Mutating a minibinder against Nosema mRNA-decapping enzyme 1B

The target was mRNA-decapping enzyme 1B from Nosema.

Target sequence: MKKYIQDNLVKRHIRSLDSNANKILFYTKTSSVYKHKCNAWEETGIEGTCIIYNQFFTNLKVICVLNRKKKDDFFLCIERNMKITREGNIVIIINTRTSEVYGMWFCESETIDEVIRILNN

Starting binder sequence: DRIARELERLARRIAREGRSASSADIRALASEFYSLARRFERQGDDAGLDEAVDAFVDAFERYMRFDELLDLFAQ

In silico complex, binder last:
Amino acid sequence: MKKYIQDNLVKRHIRSLDSNANKILFYTKTSSVYKHKCNAWEETGIEGTCIIYNQFFTNLKVICVLNRKKKDDFFLCIERNMKITREGNIVIIINTRTSEVYGMWFCESETIDEVIRILNN
Amino acid sequence: DRIARELERLARRIAREGRSASSADIRALASEFYSLARRFERQGDDAGLDEAVDAFVDAFERYMRFDELLDLFAQ
């Protein structure tokens, strides 16, 4: 019962933010977003619930973090030019077109493996 | 029908208490909703359950951040 309600809450909320959101593929309550700049990881200040969903027409996946601390949320559409790897407890997402690199921290090793599996399918 | 009236009562209670409601008060209202939703589930009324969840979310979204609302049903 509680899982059913949680799933509906997540679905309704993400659809209010992205009208193209189709199916929720994964969510977890704790995550943090880092951006790689000048050979170092910088905190973005974005931390909160991570949600991965696909979009209706493109079937592309979106990974987002709903910021618990400030109003700015993180949204990243996973396109074919992106490479997704793991280092420790961080999922690394590399945009090979722009050279932008994001790191997404998760508490548990199982969460990281699941995120990588979902984003690479 | 009866379930709809109970949800309306909860929604009015939330609207009345929203800006001054404590987290304990909101958790108690969520617990009442959970009990109501379980009655729909036991009756096998899937459409009623879906409507109940939608009404609950509509009632609470004005008064709670998403992560707080999600936490109400974490256990």
């Amino acid at each position: 019962m509680k899982k059913y309600i949680q799933d509906n809450l997540v679905k309704r909320h993400i659809r209010s933010l992205d009208s193209n959101a189709n199916k929720i593929l994964f969510y977890t309550k704790t995550s943090s977003v880092y951006k790689h700049k000048c050979n170092a990881w910088e905190e973005t200040g974005i931390e909160g619930t991570c949600i991965i969903y696909n979009q209706f027409f493109t079937n592309l996946k979106v990974i987002c973090v709903l910021n618990r601390k400030k109003k700015d949320d993180f949204f990243l559409c996973i396109e074919r030019n992106m490479k997704i790897t793991r280092e420790g407890n961080i999922v690394i997402i590399i945009n090979t077109r722009t050279s932008e690199v994001y790191g997404m921290w998760f508490c548990e090793s199982e969460t990281i493996d699941e995120v990588i599996r979902i984003l690479n399918n | 029908d009866r379930i709809a009236r109970e949800l309306e009562r909860l929604a009015r209670r939330i609207a009345r208490e929203g800006r001054s409601a404590s987290s304990a008060d909101i958790r108690a209202l969520a617990s009442e909703f959970y009990s109501l939703a379980r009655r729909f589930e036991r009756q096998g009324d899937d459409a009623g359950l879906d409507e109940a969840v939608d009404a609950f979310v509509d009632a609470f979204e004005r008064y709670m951040r998403f992560d707080e609302l999600l936490d109400l049903f974490a256990q």

No experiment stands behind the structures or binding outcomes described here; all are computed predictions.

Variant 1. The starting binder served as the first reference and received p.Leu70His. Its Leu70, in helix 4, lay against target Gln6 and Val10 and shared a backbone hydrogen bond with Gln6. Per the prediction, the mutation appeared to compromise binding. No reliable bound structure emerged, but a polar imidazole may be a poor substitute for leucine beside a valine.

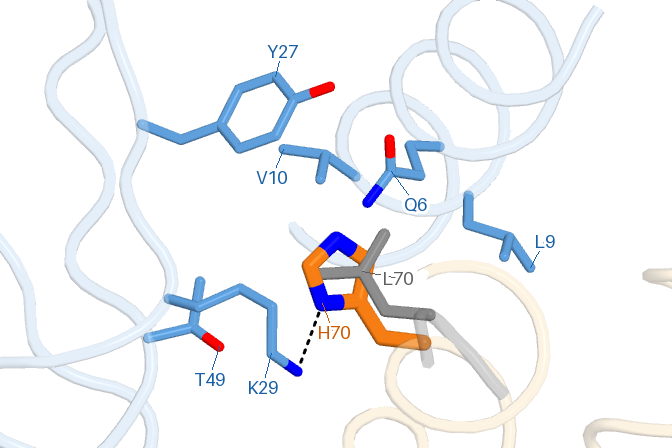
The p.Leu70His site near target Gln6, Val10 and Tyr27, with the old side chain gray, the new one orange and target residues blue. Here and below, any dashes link polar atoms that lie close in one sampled model; the discussion ignores those that don't recur across predictions.

Variant 2. This combined p.Ala37Ile, p.Val53Ala, p.Val57Glu and p.Phe66Leu. Binder Ala37 had grazed target Met1, Val53 had met target Tyr4 and Asn8, Val57 target Leu9 and Arg12, and Phe66 target Leu9, Val10, His13 and Leu66. Our model estimated that the set diminished binding, and it could not place the binder with confidence. Shrinking two nonpolar side chains and charging a third plausibly eroded the packing.

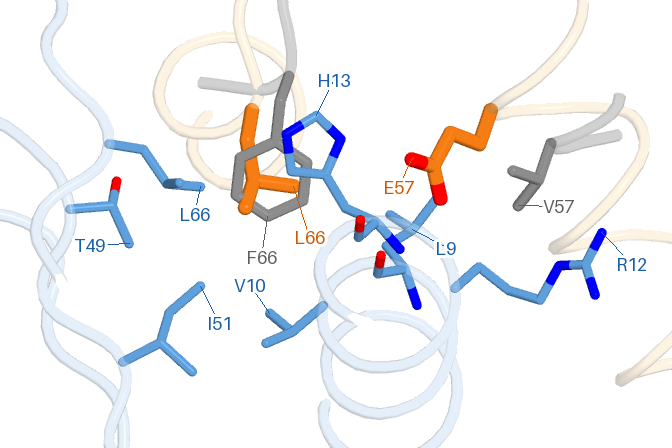
Mutations p.Phe66Leu and p.Val57Glu, with target Leu9, Val10, Arg12 and His13.

Variant 3. Mutations p.Asp58Gln and p.Asp71Gln neutralized two binder aspartates that had formed salt bridges with target Arg12 and Lys29, respectively. The predicted outcome, relative to the reference, was a loss. The bound arrangement was uncertain. Glutamine can hydrogen-bond but offers no countercharge to these basic residues, which may explain the decline.

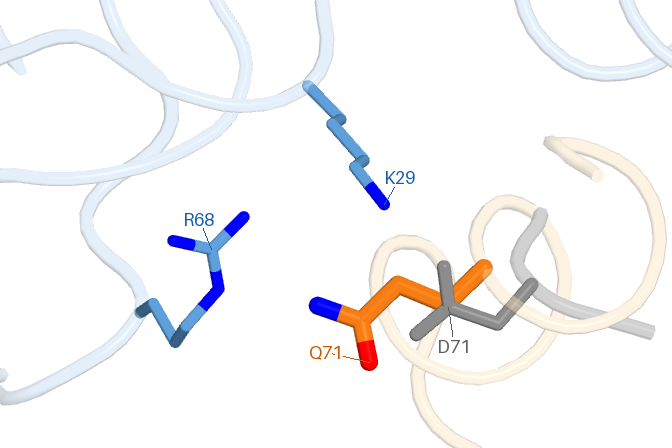
Mutation p.Asp71Gln, with target Lys29 and Arg68.

Variant 4. With p.Leu70Tyr, an aromatic ring replaced the binder leucine beside target Gln6 and Val10. Modelled engagement with the target likely faded. No dependable pose showed whether the ring's bulk or its hydroxyl was responsible.

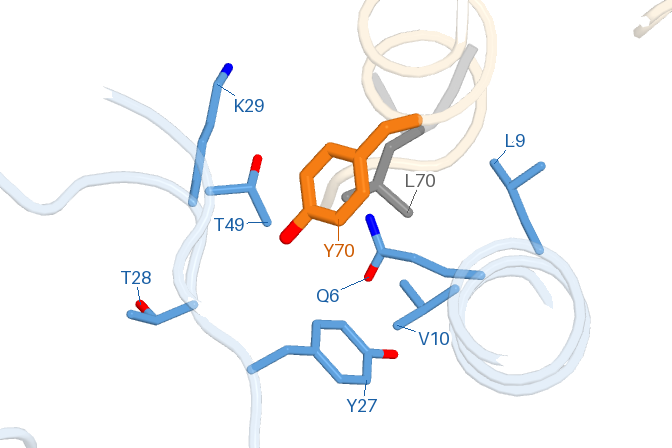
Mutation p.Leu70Tyr, with target Gln6, Val10, Tyr27 and Lys29.

Variant 5. Near the binder's C terminus, p.Phe73Ser was paired with p.Ala74Ser. Phe73 had rested on target Ile5 and Leu9, while Ala74 had only brushed target Gln6. The pair was expected to lower affinity, and the starting binder remained the reference. New contacts could not be assigned. Losing the phenyl ring's cover over two aliphatic residues seemed the likelier cause, although the mutations were not separated.

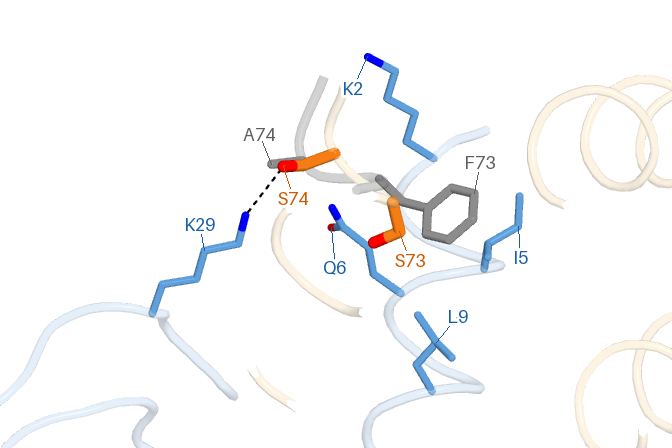
Mutations p.Phe73Ser and p.Ala74Ser, with target Ile5, Gln6 and Leu9.

Variant 6. In binder helix 2, p.Tyr34Thr removed a ring that had spanned target Met1, Lys2 and Ile5. Per the prediction, it appeared to boost binding, and this variant became the reference. Thr34 touched only target Met1, so the contacts alone did not explain the gain. Perhaps the smaller side chain let the target's N-terminal end settle more comfortably against the binder.

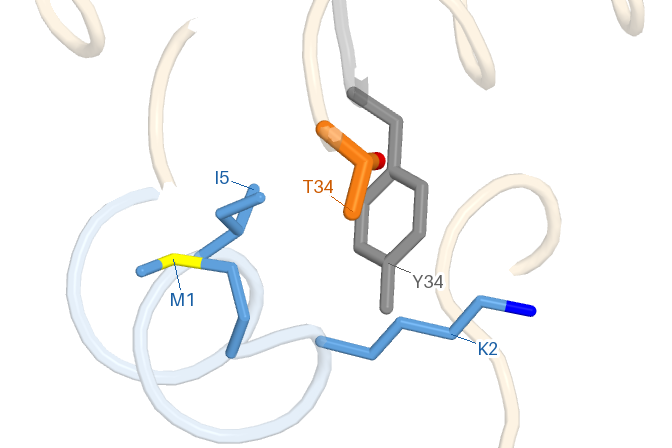
Mutation p.Tyr34Thr, with target Met1, Lys2 and Ile5.

Variant 7. Binder helix 3 received p.Asp54Glu and p.Val57Glu. Asp54 had formed a salt bridge with target Arg12, and Val57 had leaned on target Leu9 and Arg12. Our model estimated that the pair greatly diminished binding, and it gave no trustworthy complex. Extra acid near an arginine can look attractive, but position 57 also faced a leucine, where burying a charge would probably be costly.

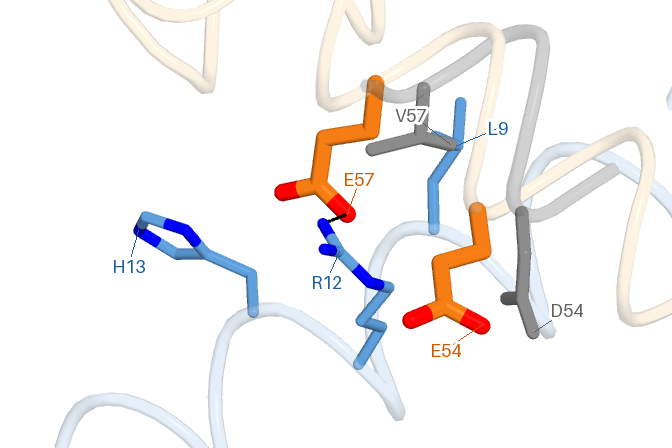
Mutations p.Val57Glu and p.Asp54Glu, with target Leu9, Arg12 and His13.

Variant 8. Mutations p.Thr34Trp, p.Ala37Val, p.Asp54Trp and p.Phe73Tyr each enlarged a binder side chain. Thr34 and Ala37 had touched target Met1, and Asp54 had paired with target Arg12. Phe73 had contacted target Lys2, Ile5 and Leu9, with a backbone hydrogen bond to Gln6. Against the reference, the computed outcome was a large loss. The pose was unresolved, leaving crowding and the removed salt bridge as plausible causes.

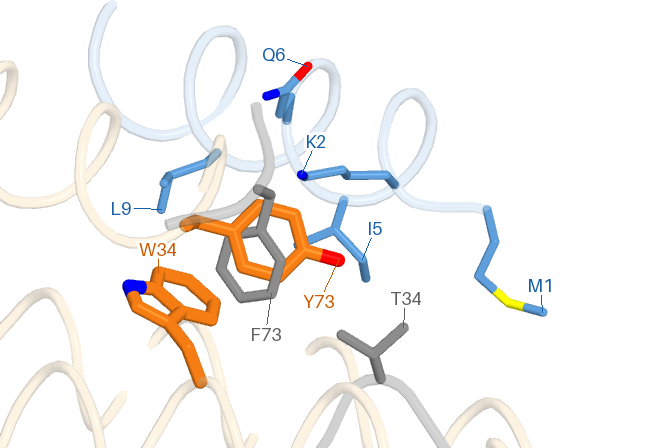
Mutations p.Phe73Tyr and p.Thr34Trp, with target Met1, Lys2, Ile5 and Leu9.

Variant 9. Here p.Val57Leu accompanied p.Leu70Phe. Binder Val57 had touched target Leu9 and Arg12, and Leu70 target Gln6, Leu9 and Val10. Modelled engagement likely intensified, and both mutations entered the reference. Leu57 added target Asn8. Phe70 kept target Val10 and Gln6, including the backbone hydrogen bond, and exchanged Leu9 for Tyr27, Lys29 and Thr49. Elsewhere, binder Val53 gained target Tyr4, Phe66 gained target Thr49, and Asp71 took over from Asp67 in pairing with target Arg68, while binder Phe73 lost target Leu9 and its bond to Gln6. Broader nonpolar packing probably helped, though neither mutation could be credited alone.

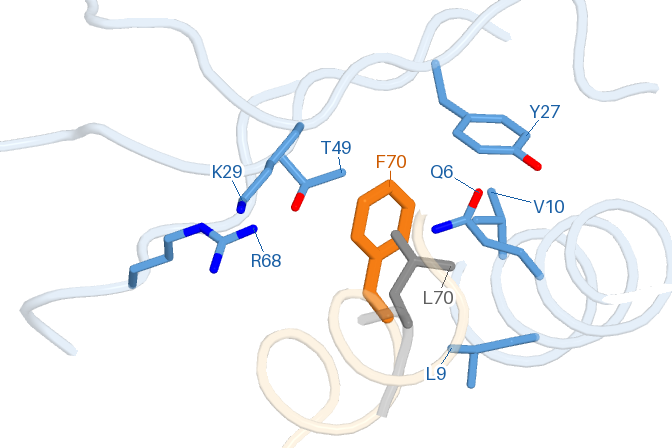
Mutation p.Leu70Phe, with target Gln6, Val10, Tyr27, Lys29 and Thr49.

Variant 10. Mutations p.Phe66Met and p.Phe70Tyr altered binder helix 4. Phe66 had nestled among target Leu9, Val10, His13, Thr49 and Leu66, and Phe70 among target Gln6, Val10, Tyr27, Lys29 and Thr49. The pair was expected to lower affinity sharply. No credible pose resulted. Tyrosine at 70 had also fared poorly alone, suggesting an unwelcome hydroxyl, and flexible methionine may have replaced the ring at 66 badly.

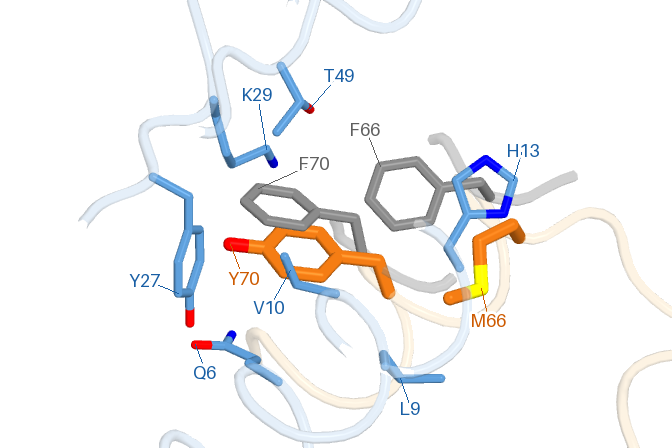
Mutations p.Phe70Tyr and p.Phe66Met, with target Leu9, Val10, His13 and Tyr27.

Variant 11. This carried p.Phe33Arg, p.Ala37Pro, p.Leu57Phe and p.Phe73His. Binder Phe33 had met target Ile5, Ala37 target Met1, Leu57 target Asn8, Leu9 and Arg12, and Phe73 target Lys2 and Ile5. Per the prediction, the set appeared to compromise binding severely. The binder's placement was unclear. Proline could have disrupted helix 2, and polar replacements around target Ile5 could have added to the cost.

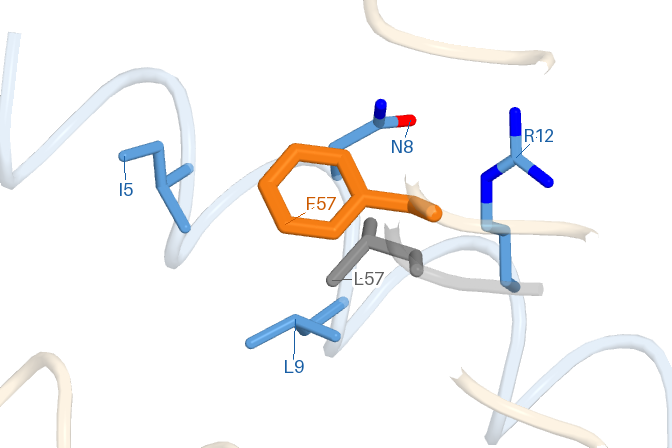
Mutation p.Leu57Phe, with target Ile5, Asn8, Leu9 and Arg12.

Variant 12. Mutations p.Ala37Thr and p.Leu57Ile changed the binder alanine beside target Met1 and the leucine against target Asn8, Leu9 and Arg12. Our model estimated that they diminished binding. Both positions kept their partners, and binder Asp54 even gained a backbone hydrogen bond with target Arg12, so the contacts offered no explanation. Both new residues are beta-branched and may have suited these helical sites less well.

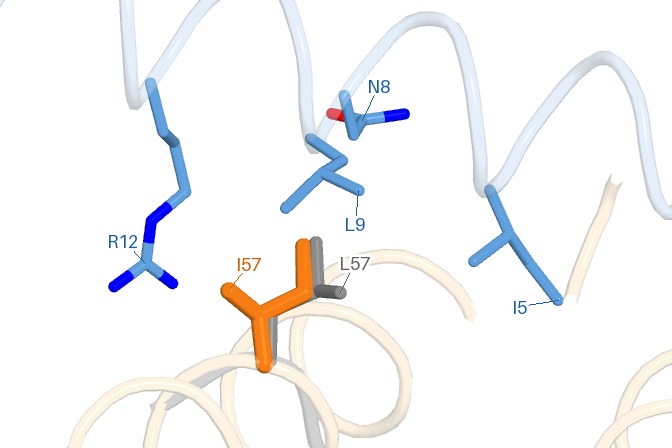
Mutation p.Leu57Ile, with target Ile5, Asn8, Leu9 and Arg12.

Variant 13. In the binder's tail, p.Ala74Pro replaced a residue that had skimmed target Lys2 and Gln6. The predicted outcome was a wash, and the reference stood. Pro74 touched the same residues just as lightly. Binder Phe73 and Gln75 gained hydrogen bonds with target Gln6, and Gln75 reached target Lys3, but such peripheral contacts apparently added little.

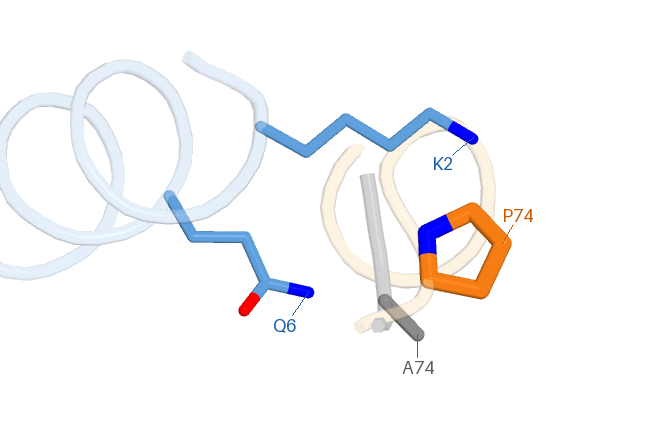
Mutation p.Ala74Pro, with target Lys2 and Gln6.

Variant 14. This joined p.Ala37Ile, p.Leu49Met, p.Asp54Glu and p.Phe66Tyr. Binder Ala37 had contacted target Met1, Leu49 target Met1 and Tyr4, Asp54 target Arg12, and Phe66 the target patch around Leu9, Val10 and Leu66. Modelled engagement likely faded a great deal, with no convincing complex. A hydroxyl in that largely nonpolar patch was one suspect, but Ile37 and Glu54 had each appeared in an earlier losing combination.

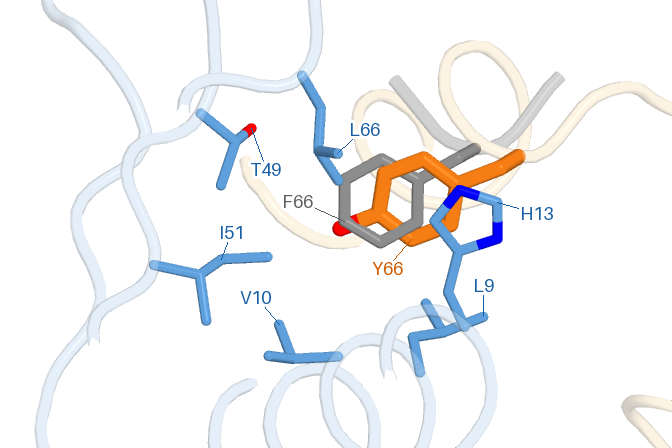
Mutation p.Phe66Tyr, with target Leu9, Val10, His13 and Leu66.

Variant 15. The binder received p.Glu6Gln, p.Asp25Glu, p.Arg38Glu and p.Glu41Gln. Its Glu6 and Asp25 had made no lasting target contact, whereas Arg38 and Glu41 had bordered target Met1. The set was expected to raise affinity and was carried into the reference. Contacts were unchanged and did not account for the gain. Reversing the charge at 38 might have suited the target's lysine-rich N terminus, but that was not tested alone.

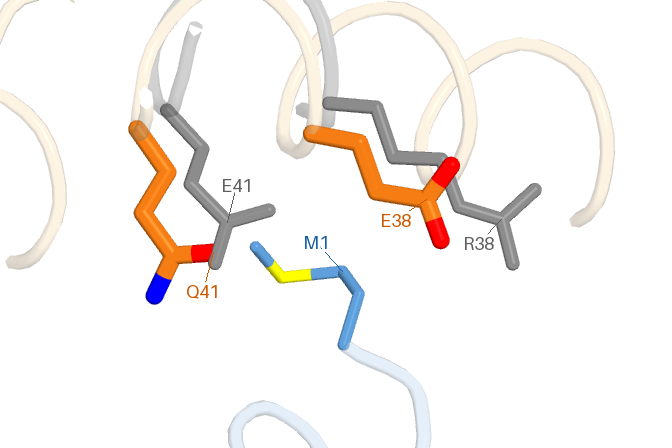
Mutations p.Arg38Glu and p.Glu41Gln, with target Met1.

Variant 16. Mutations p.Arg2Pro and p.Ala74Ser sat at opposite ends of the binder chain. Arg2 had lacked a steady partner, and Ala74 had lightly touched target Lys2 and Gln6. Per the prediction, the pair appeared to boost binding, giving a new reference. Ser74 hydrogen-bonded to target Gln6, while Pro2 stayed out of the interface. The new bond may have helped, as may proline at the start of helix 1. The result also cast further suspicion on p.Phe73Ser in variant 5.

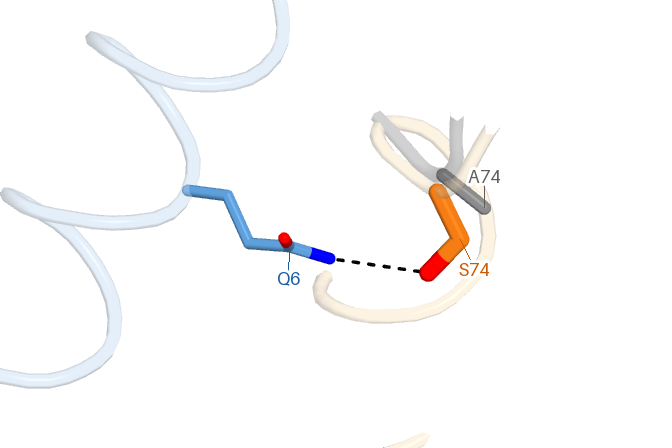
Mutation p.Ala74Ser, with target Gln6.

Variant 17. Mutations p.Ala11Val and p.Ala52Val enlarged alanines in binder helices 1 and 3, neither in sustained contact with the target. Our model estimated that binding was essentially unchanged, and they were not kept. The valines did not engage the target either, which probably explained the indifference.

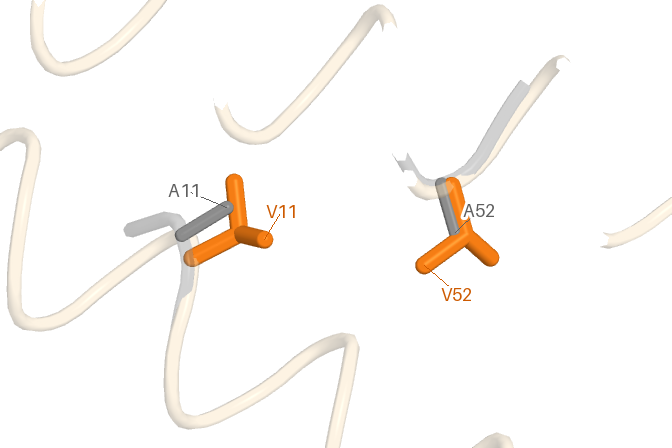
Mutations p.Ala11Val and p.Ala52Val, with no target residue near enough to draw.

Variant 18. With p.Gln41Phe, a ring replaced the binder glutamine adjoining target Met1. Compared with the reference, the computed outcome was a loss. Phe41 still touched Met1, so the contacts gave no clear reason. A large nonpolar group may have remained too exposed at this edge of the interface.

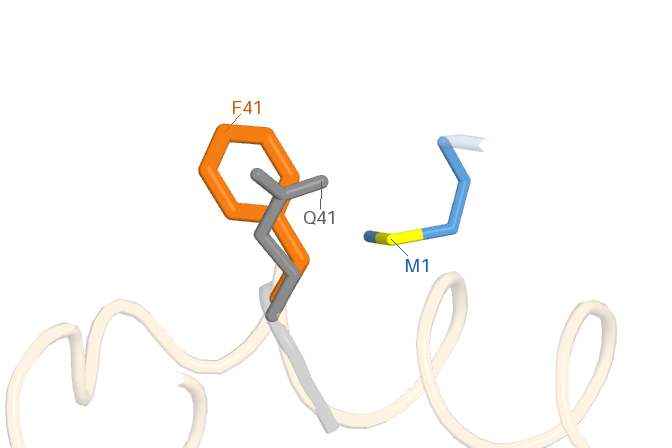
Mutation p.Gln41Phe, with target Met1.

Variant 19. Here p.Ala24Ser accompanied p.Phe73Leu. Binder Ala24 had no stable target partner, while Phe73 had covered target Lys2 and Ile5. Modelled engagement likely faded markedly. Ser24 stayed uninvolved, and Leu73 met target Ile5 and Gln6. Binder Thr34 picked up target Lys2, but Arg65 lost its hydrogen bond to the backbone of target Arg68, and Asp71 its salt bridge with target Lys29. Removing the ring may have shifted helix 4, although a role for Ser24 could not be excluded.

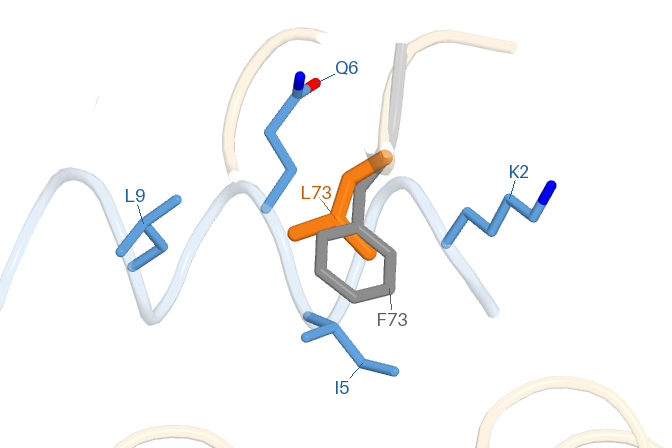
Mutation p.Phe73Leu, with target Lys2, Ile5, Gln6 and Leu9.

The best design overall was variant 16, predicted to bind far better than the start. It carried p.Arg2Pro, p.Glu6Gln, p.Asp25Glu, p.Tyr34Thr, p.Arg38Glu, p.Glu41Gln, p.Val57Leu, p.Leu70Phe and p.Ala74Ser.

Final binder sequence: DPIARQLERLARRIAREGRSASSAEIRALASEFTSLAERFQRQGDDAGLDEAVDAFLDAFERYMRFDELFDLFSQ

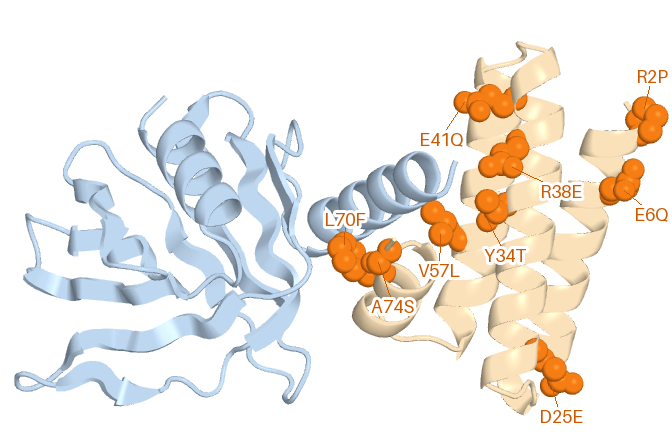
The final complex, with the target pale blue, the binder pale orange and side chains that differ from the start as orange spheres.

Against this target, the predictions favored a nonpolar core: binder Phe66 and Phe70 around target Val10 and Thr49, Phe73 on target Lys2 and Ile5, and Val53 and Leu57 along the target helix from Tyr4 to Arg12. Around it they favored acidic residues, with binder Asp54 and Glu61 facing target Arg12, Asp67 facing target Arg68, and Asp71 facing target Lys29 and Arg68. Near target Met1, the preferred binder residues were small or polar (Thr34, Ala37, Glu38 and Gln41), alongside the retained Leu49, while Ser74 supplied a hydrogen bond to target Gln6.

The predictions from single mutations argued against histidine or tyrosine at binder position 70, phenylalanine at 41, and keeping tyrosine at 34. Less directly, the combinations argued against replacing Phe66 or Phe73, putting glutamate at 57, enlarging Ala37, or removing acids that faced the target's basic residues.